Substitutions in a minibinder against lmo2223

The target was the UPF0342 protein lmo2223 from Listeriaceae. Its binding site was a mostly helical surface with an adjoining loop, where hydrophobic side chains lay among glutamines and acidic residues.

Target sequence: MAVNIYDLAHDLDKGIRETPEFISLQDAYREVNENADAKAKFERFRDVQVTIQEKQMTGQEIDDETVDVAQQVAQEVQENELIVKLMEKEQAMSTIINDLNRIIMTPLQDLYNVAND

The starting minibinder, 71 residues long: ESLFDAIFRGARRDGVPLTRLEMVKILKLTGAIKKSDDPDEKRRLYRELREFLRPNSEEMAEAVAEYEASQ

Computed backbone of the complex, before any changes:
Amino acid sequence: MAVNIYDLAHDLDKGIRETPEFISLQDAYREVNENADAKAKFERFRDVQVTIQEKQMTGQEIDDETVDVAQQVAQEVQENELIVKLMEKEQAMSTIINDLNRIIMTPLQDLYNVAND
Amino acid sequence: ESLFDAIFRGARRDGVPLTRLEMVKILKLTGAIKKSDDPDEKRRLYRELREFLRPNSEEMAEAVAEYEASQ
Repeated sequence: MAVNIYDLAHDLDKGIRETPEFISLQDAYREVNENADAKAKFERFRDVQVTIQEKQMTGQEIDDETVDVAQQVAQEVQENELIVKLMEKEQAMSTIINDLNRIIMTPLQDLYNVAND
Repeated sequence: ESLFDAIFRGARRDGVPLTRLEMVKILKLTGAIKKSDDPDEKRRLYRELREFLRPNSEEMAEAVAEYEASQ
């Protein structure tokens, strides 16, 4: 039998889409995008995250002005019930993805060591 | 260097992505520490931040402890 690793990956993609966690995430995302105020605040926070990520990846210091803006925008998103709900669903999905990644990595972990160093 | 910056240098080394919810929590706690004038409150906030970070990244929690010790 030919190796079907990519067929299995596509089956996993389909399985993820059918989880209640993913469906809940989709619903929460739709609710944010359907509310103009929530959408605008979510997009502002996303822009701040991109800025921070770019500085982190290039080894640049995250200056006080960037941190101050990030803290202001974070407060705004935390006060929005639709965005908080979305972030909670993102957290639940992240746990699933991390568990799947851990499983996928076991062949290499087994090959190189028994402990997860 | 700010506390927030110190945490993110640790995260870069771990490679574990932060969720948006985790980022908001970190921004909230670091901001509260910066604004506080009460040493007992700061000590509680530093502990809360370390305990929040440790399950996901020991390196980030250690960065907080190191930063607190340097203040």

All structures and binding outcomes here were computed rather than measured, so they may be mistaken. Each design was made from the best one so far, called the working design, and compared with it.

1. With S2N, predicted engagement of the target intensified. Ser2, in the binder's opening loop, had only grazed the target, whereas Asn2 hydrogen-bonded to target Asp64 and the backbone of Ile62. The longer amide probably reached partners that serine could not. This became the working design.

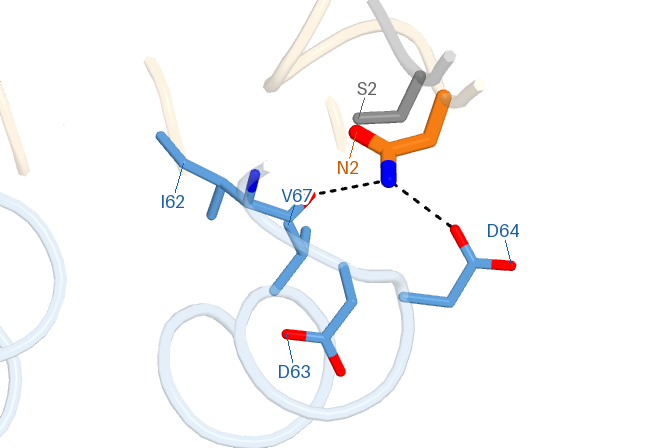
S2N beside target Ile62, Asp63, Asp64 and Val67, with the old side chain gray, the new one orange and target residues blue. Dashes in these pictures mark polar contacts in a single prediction; the description keeps to bonds found in a majority of the models.

2. Together, F4A, L27Y and K34L were predicted to be strongly unfavorable for binding. In binder helix 1, Ala4 kept target Ile62 but lost Ile52 and Val67. In helix 2, Tyr27 traded target Gln71 for Ile52, and Leu34 gave up a salt bridge to Asp68 and a hydrogen bond to Gln71. Binder Lys35 took over those bonds, but Asn2 and Thr30 lost hydrogen bonds. No single substitution could be blamed.

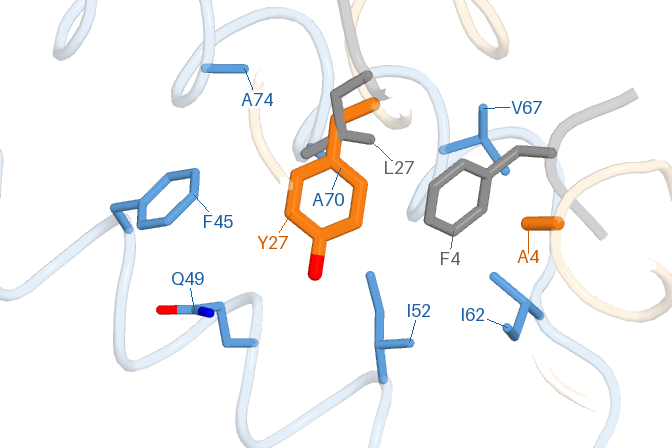
L27Y and F4A with target Phe45, Gln49, Ile52, Ile62, Val67, Ala70 and Ala74.

3. Next came F8E, and the computed verdict was an equivalent binder. Phe8 in helix 1 had rested against target Gln56; glutamate hydrogen-bonded to it and touched Ile62, apparently an even exchange. The working design kept Phe8.

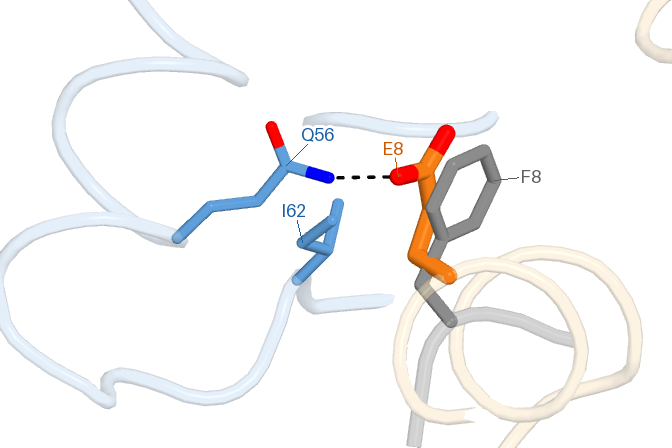
F8E with target Gln56 and Ile62.

4. For N2W, the modelled binding verdict was strongly unfavorable. Tryptophan surrendered the opening loop's hydrogen bonds to target Ile62 and Asp64 and found no lasting contact in return. As design 1 had suggested, this position seemed to reward well-placed polar bonds.

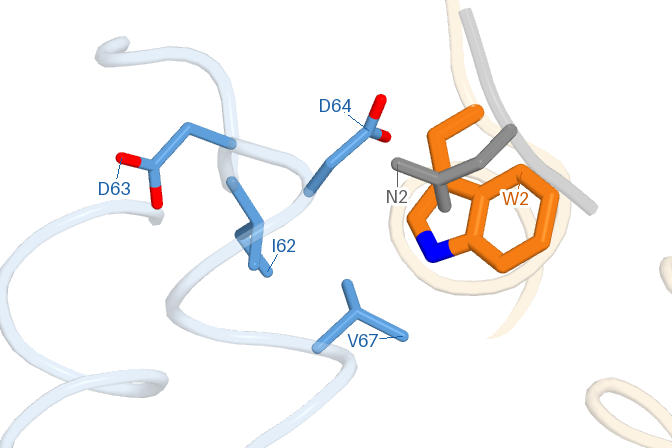
N2W with target Ile62, Asp63, Asp64 and Val67.

5. Between the T19K variant and the working design, the better predicted binder was the working design. Thr19, in the loop before helix 2, had nestled against target Gln91 and hydrogen-bonded to it. Lysine touched target Ser94 instead, probably a poor replacement for that bond.

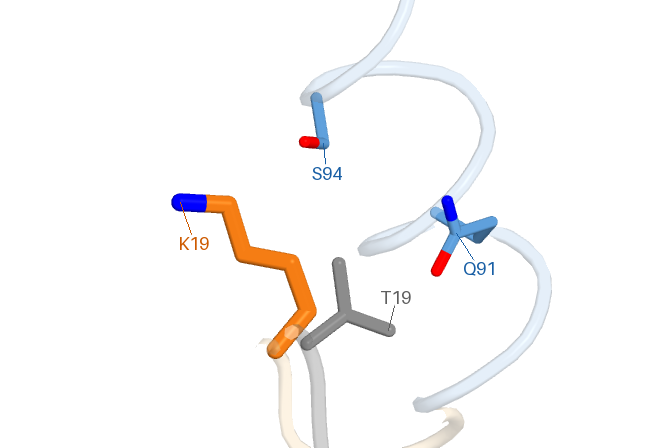
T19K with target Gln91 and Ser94.

6. The D5Y variant was expected to bind about as strongly as the working design. In helix 1, tyrosine still lay against target Glu61 and Ile62. It removed a negative charge near Glu61 but lost the hydrogen bond to the Ile62 backbone, and the effects may have cancelled. Binder Asp5 stayed.

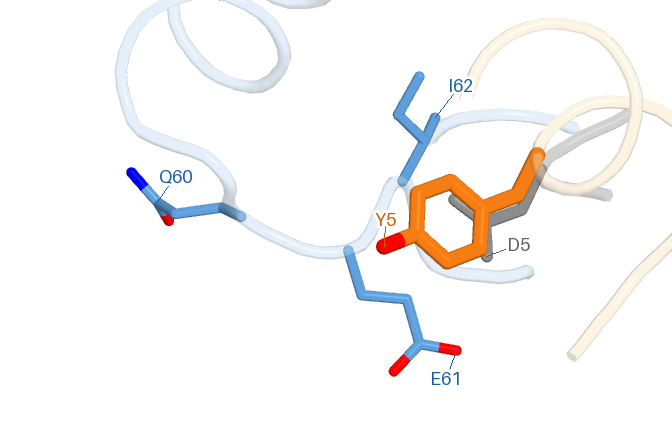
D5Y with target Gln60, Glu61 and Ile62.

7. With R12N, predicted engagement persisted essentially unchanged. Arg12 in helix 1 had only brushed target Gln56 and Gly59, so there was presumably little to lose when asparagine fell out of contact. The substitution was not kept.

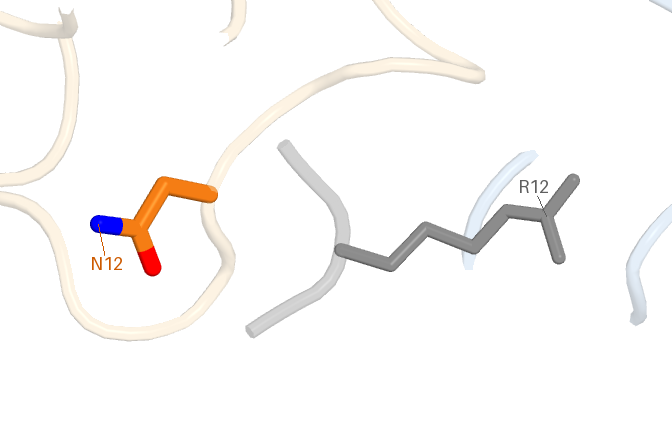
R12N, with the old binder overlaid on the new pose and no target residue near enough to draw.

8. The combination of N2S, D5E and V24L was computed to be unfavorable for binding. Ser2 lost the asparagine's hydrogen bonds, and Glu5 lost the bond to the target's Ile62 backbone while staying near the like-charged Glu61. In helix 2, Leu24 exchanged target Met87 for Val77. Undoing design 1 probably contributed, though the effects were not separated.

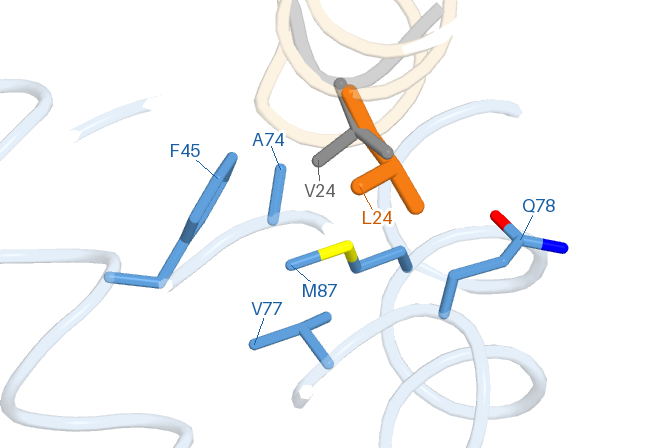
V24L with target Phe45, Ala74, Val77, Gln78 and Met87.

9. Next was L21K, and the predicted verdict was a severely impaired binder. Leu21 in helix 2 had packed against target Met87, Glu88 and Gln91. Lysine held on to none of them, despite Glu88's opposite charge, and the binder adopted a different pose. Leucine's nonpolar packing probably helped to seat the helix.

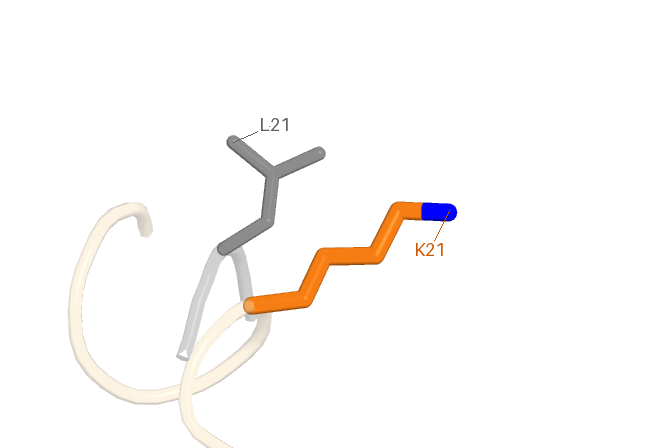
L21K, with the old binder overlaid on the new pose and no target residue near enough to draw.

10. For L27F, the computed binding verdict was strongly unfavorable. Phenylalanine retained leucine's contacts with target Phe45, Ala70, Gln71 and Ala74 and added Ile52, so the contacts alone did not explain the result. The rigid ring may have fitted poorly in a space that suited leucine.

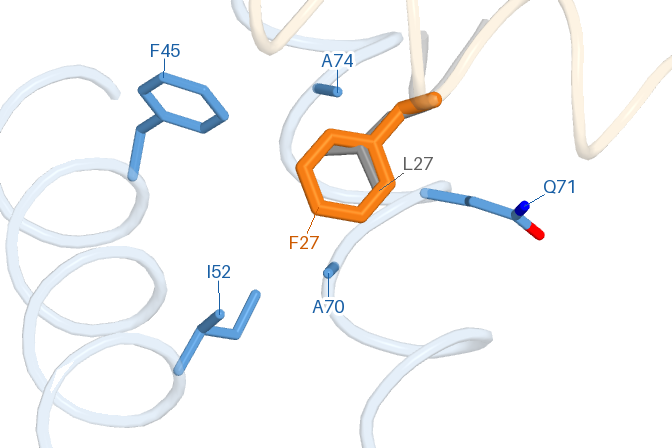
L27F with target Phe45, Ile52, Ala70, Gln71 and Ala74.

11. Of the E1L variant and the working design, neither was predicted to be clearly the better binder. The binder's first residue only skimmed target Glu61 whether it was acidic or hydrophobic, which probably explained the indifference. Glu1 remained.

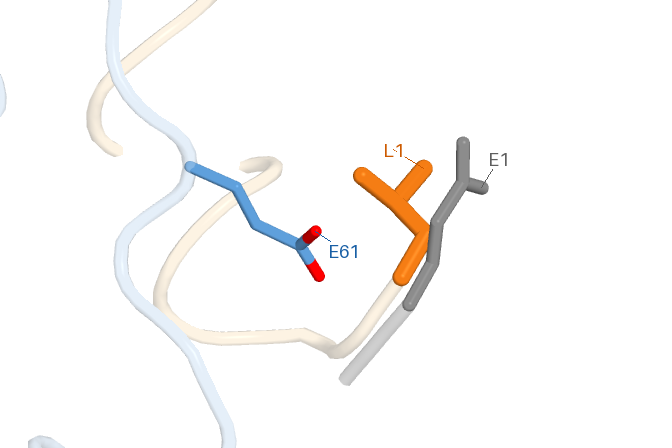
E1L with target Glu61.

12. The K28L variant was predicted to bind more strongly than the working design. Lys28 in helix 2 had leaned on target Gln78; leucine also covered Ala74 and Gln75, although binder Val24 lost touch with Gln78. Leucine plausibly extended the helix's hydrophobic face, and this became the working design.

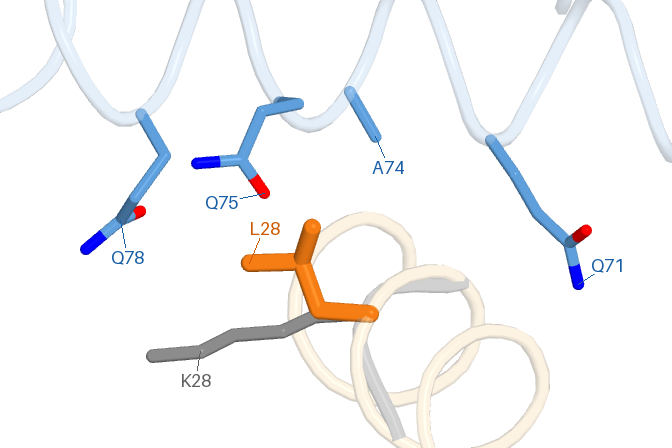
K28L with target Gln71, Ala74, Gln75 and Gln78.

13. With L21E, G31E and K34R, all in helix 2, modelled engagement waned sharply. Glu31 settled against target Gln71, but Glu21 scarcely reached the patch around Met87, Arg34 lost lysine's bonds to Asp68 and Gln71, and the pose shifted. Charge at binder position 21 was a likely contributor, given design 9, but was not isolated here.

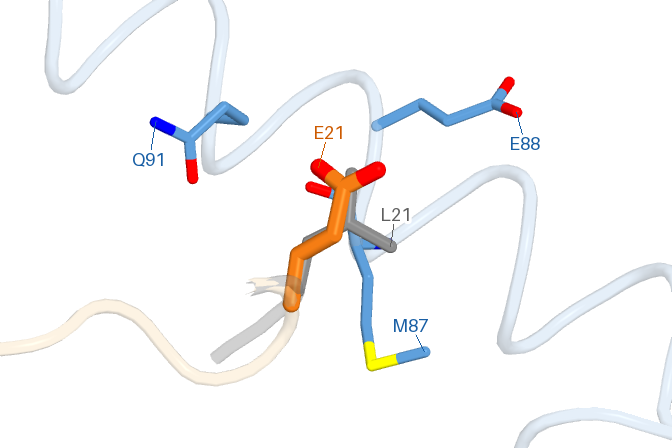
L21E with target Met87, Glu88 and Gln91.

14. Together, F8M, N56L and E58G were predicted to be favorable for binding. Binder Phe8 by now made only glancing contact with target Gln56, whereas Met8 packed against Gln56 and Ile62 and hydrogen-bonded to Gln56 through its own backbone. Binder positions 56 and 58, in helices 3 and 4, had no stable target contact before or after. Flexible methionine offered the visible explanation, but the credit belonged to the set, and all three entered the working design.

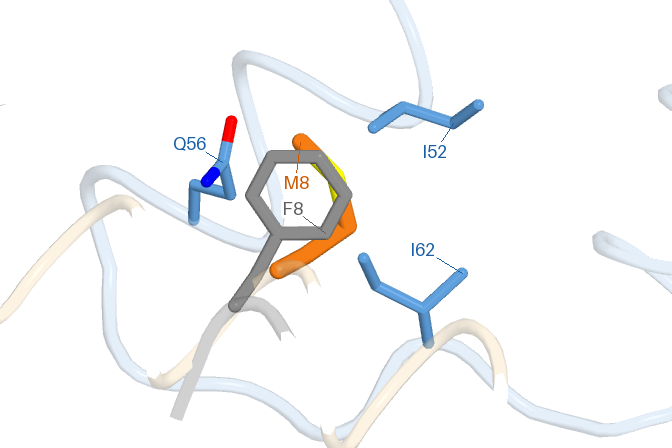
F8M with target Ile52, Gln56 and Ile62.

15. Then came F4A, L21F and K34G, and the computed verdict was an impaired binder. Ala4 kept only target Val67, Phe21 kept only Gln91, and Gly34 lost the bonds to Asp68 and Gln71. New packing by binder Met8 and Met23 apparently fell short of offsetting the combined losses.

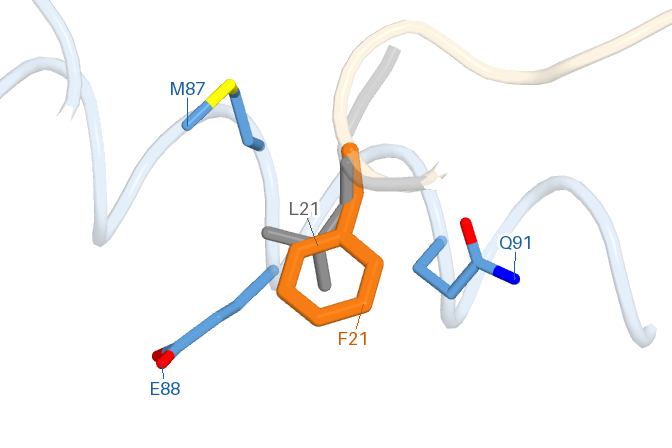
L21F with target Met87, Glu88 and Gln91.

16. For R20K, L28R and T30I, all in helix 2, the predicted binding verdict was unfavorable. Lys20 preserved the salt bridge to target Glu90 but lost arginine's hydrogen bond to Gln49. Arg28 gave up leucine's packing, and Ile30 lacked the hydroxyl that had bonded to target Gln71. Any of these could have mattered.

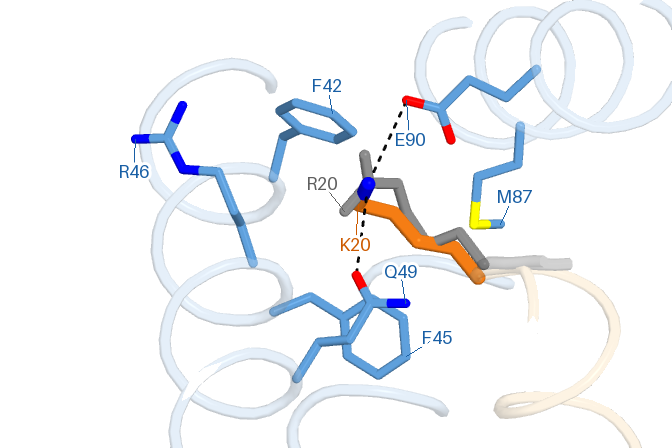
R20K with target Phe42, Phe45, Arg46, Gln49, Met87 and Glu90.

17. Between the M23W variant and the working design, the predictions favored neither. Met23 in helix 2 had hardly met target Phe45, while tryptophan spread over Phe45, Gln49, Ile52 and Gln53. Binder Asp5 stopped packing against target Glu61, but the contacts gave no clear reason why the broader coverage brought no gain. Met23 stayed.

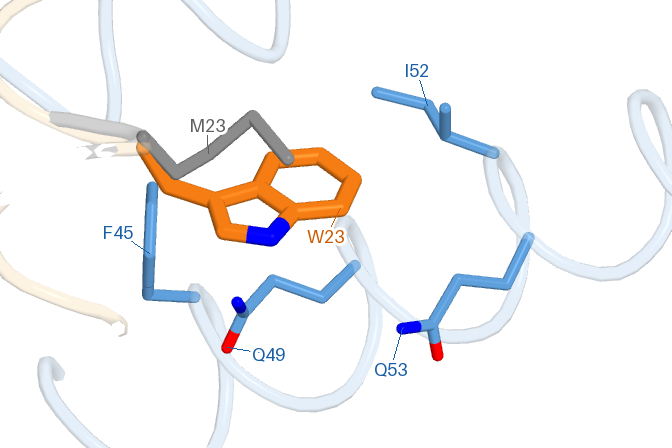
M23W with target Phe45, Gln49, Ile52 and Gln53.

The best of the series was design 14, carrying S2N, F8M, K28L, N56L and E58G. It was predicted to bind far better than the start, and its interface was modelled with confidence.

Its sequence: ENLFDAIMRGARRDGVPLTRLEMVKILLLTGAIKKSDDPDEKRRLYRELREFLRPLSGEMAEAVAEYEASQ

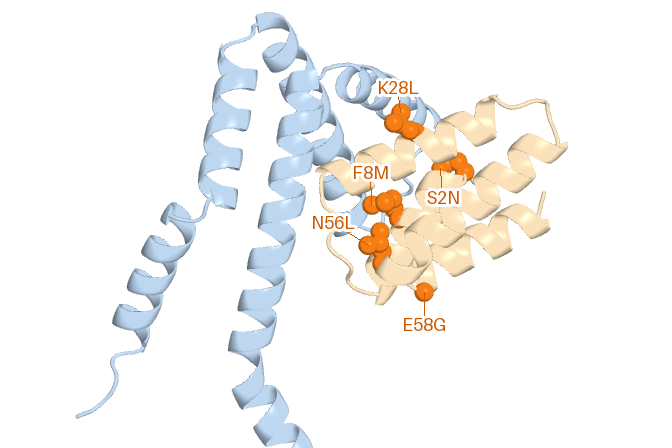
The final complex, with the target pale blue, the binder pale orange and side chains that differ from the start as orange spheres.

The predictions favored a binder that laid aliphatic side chains from helix 2 along the target's helices: Leu21 against Met87, Glu88 and Gln91, Val24 and Leu27 against Phe45, and Leu28 against Ala74, Gln75 and Gln78. From helix 1, Phe4 and Met8 added hydrophobic packing around target Ile62.

Polar side chains surrounded this core in the favored design. Binder Asn2 bonded to target Asp64 and the Ile62 backbone, Thr19 and Glu22 to Gln91, Arg20 to Gln49 and Glu90, Thr30 to Gln71, and Lys34 to Asp68 and Gln71. Single substitutions supported the choices at binder positions 2, 19, 21, 27 and 28; the others rested on combined substitutions or contacts alone.

The predictions argued against charge at binder position 21, an aromatic ring at 27, tryptophan at 2 and lysine at 19. Positions 1, 5, 8, 12 and 23 tolerated the replacements tried. Overall, the computed preference was for fitted leucines and well-placed hydrogen bonds, and touching more of the target was not enough by itself.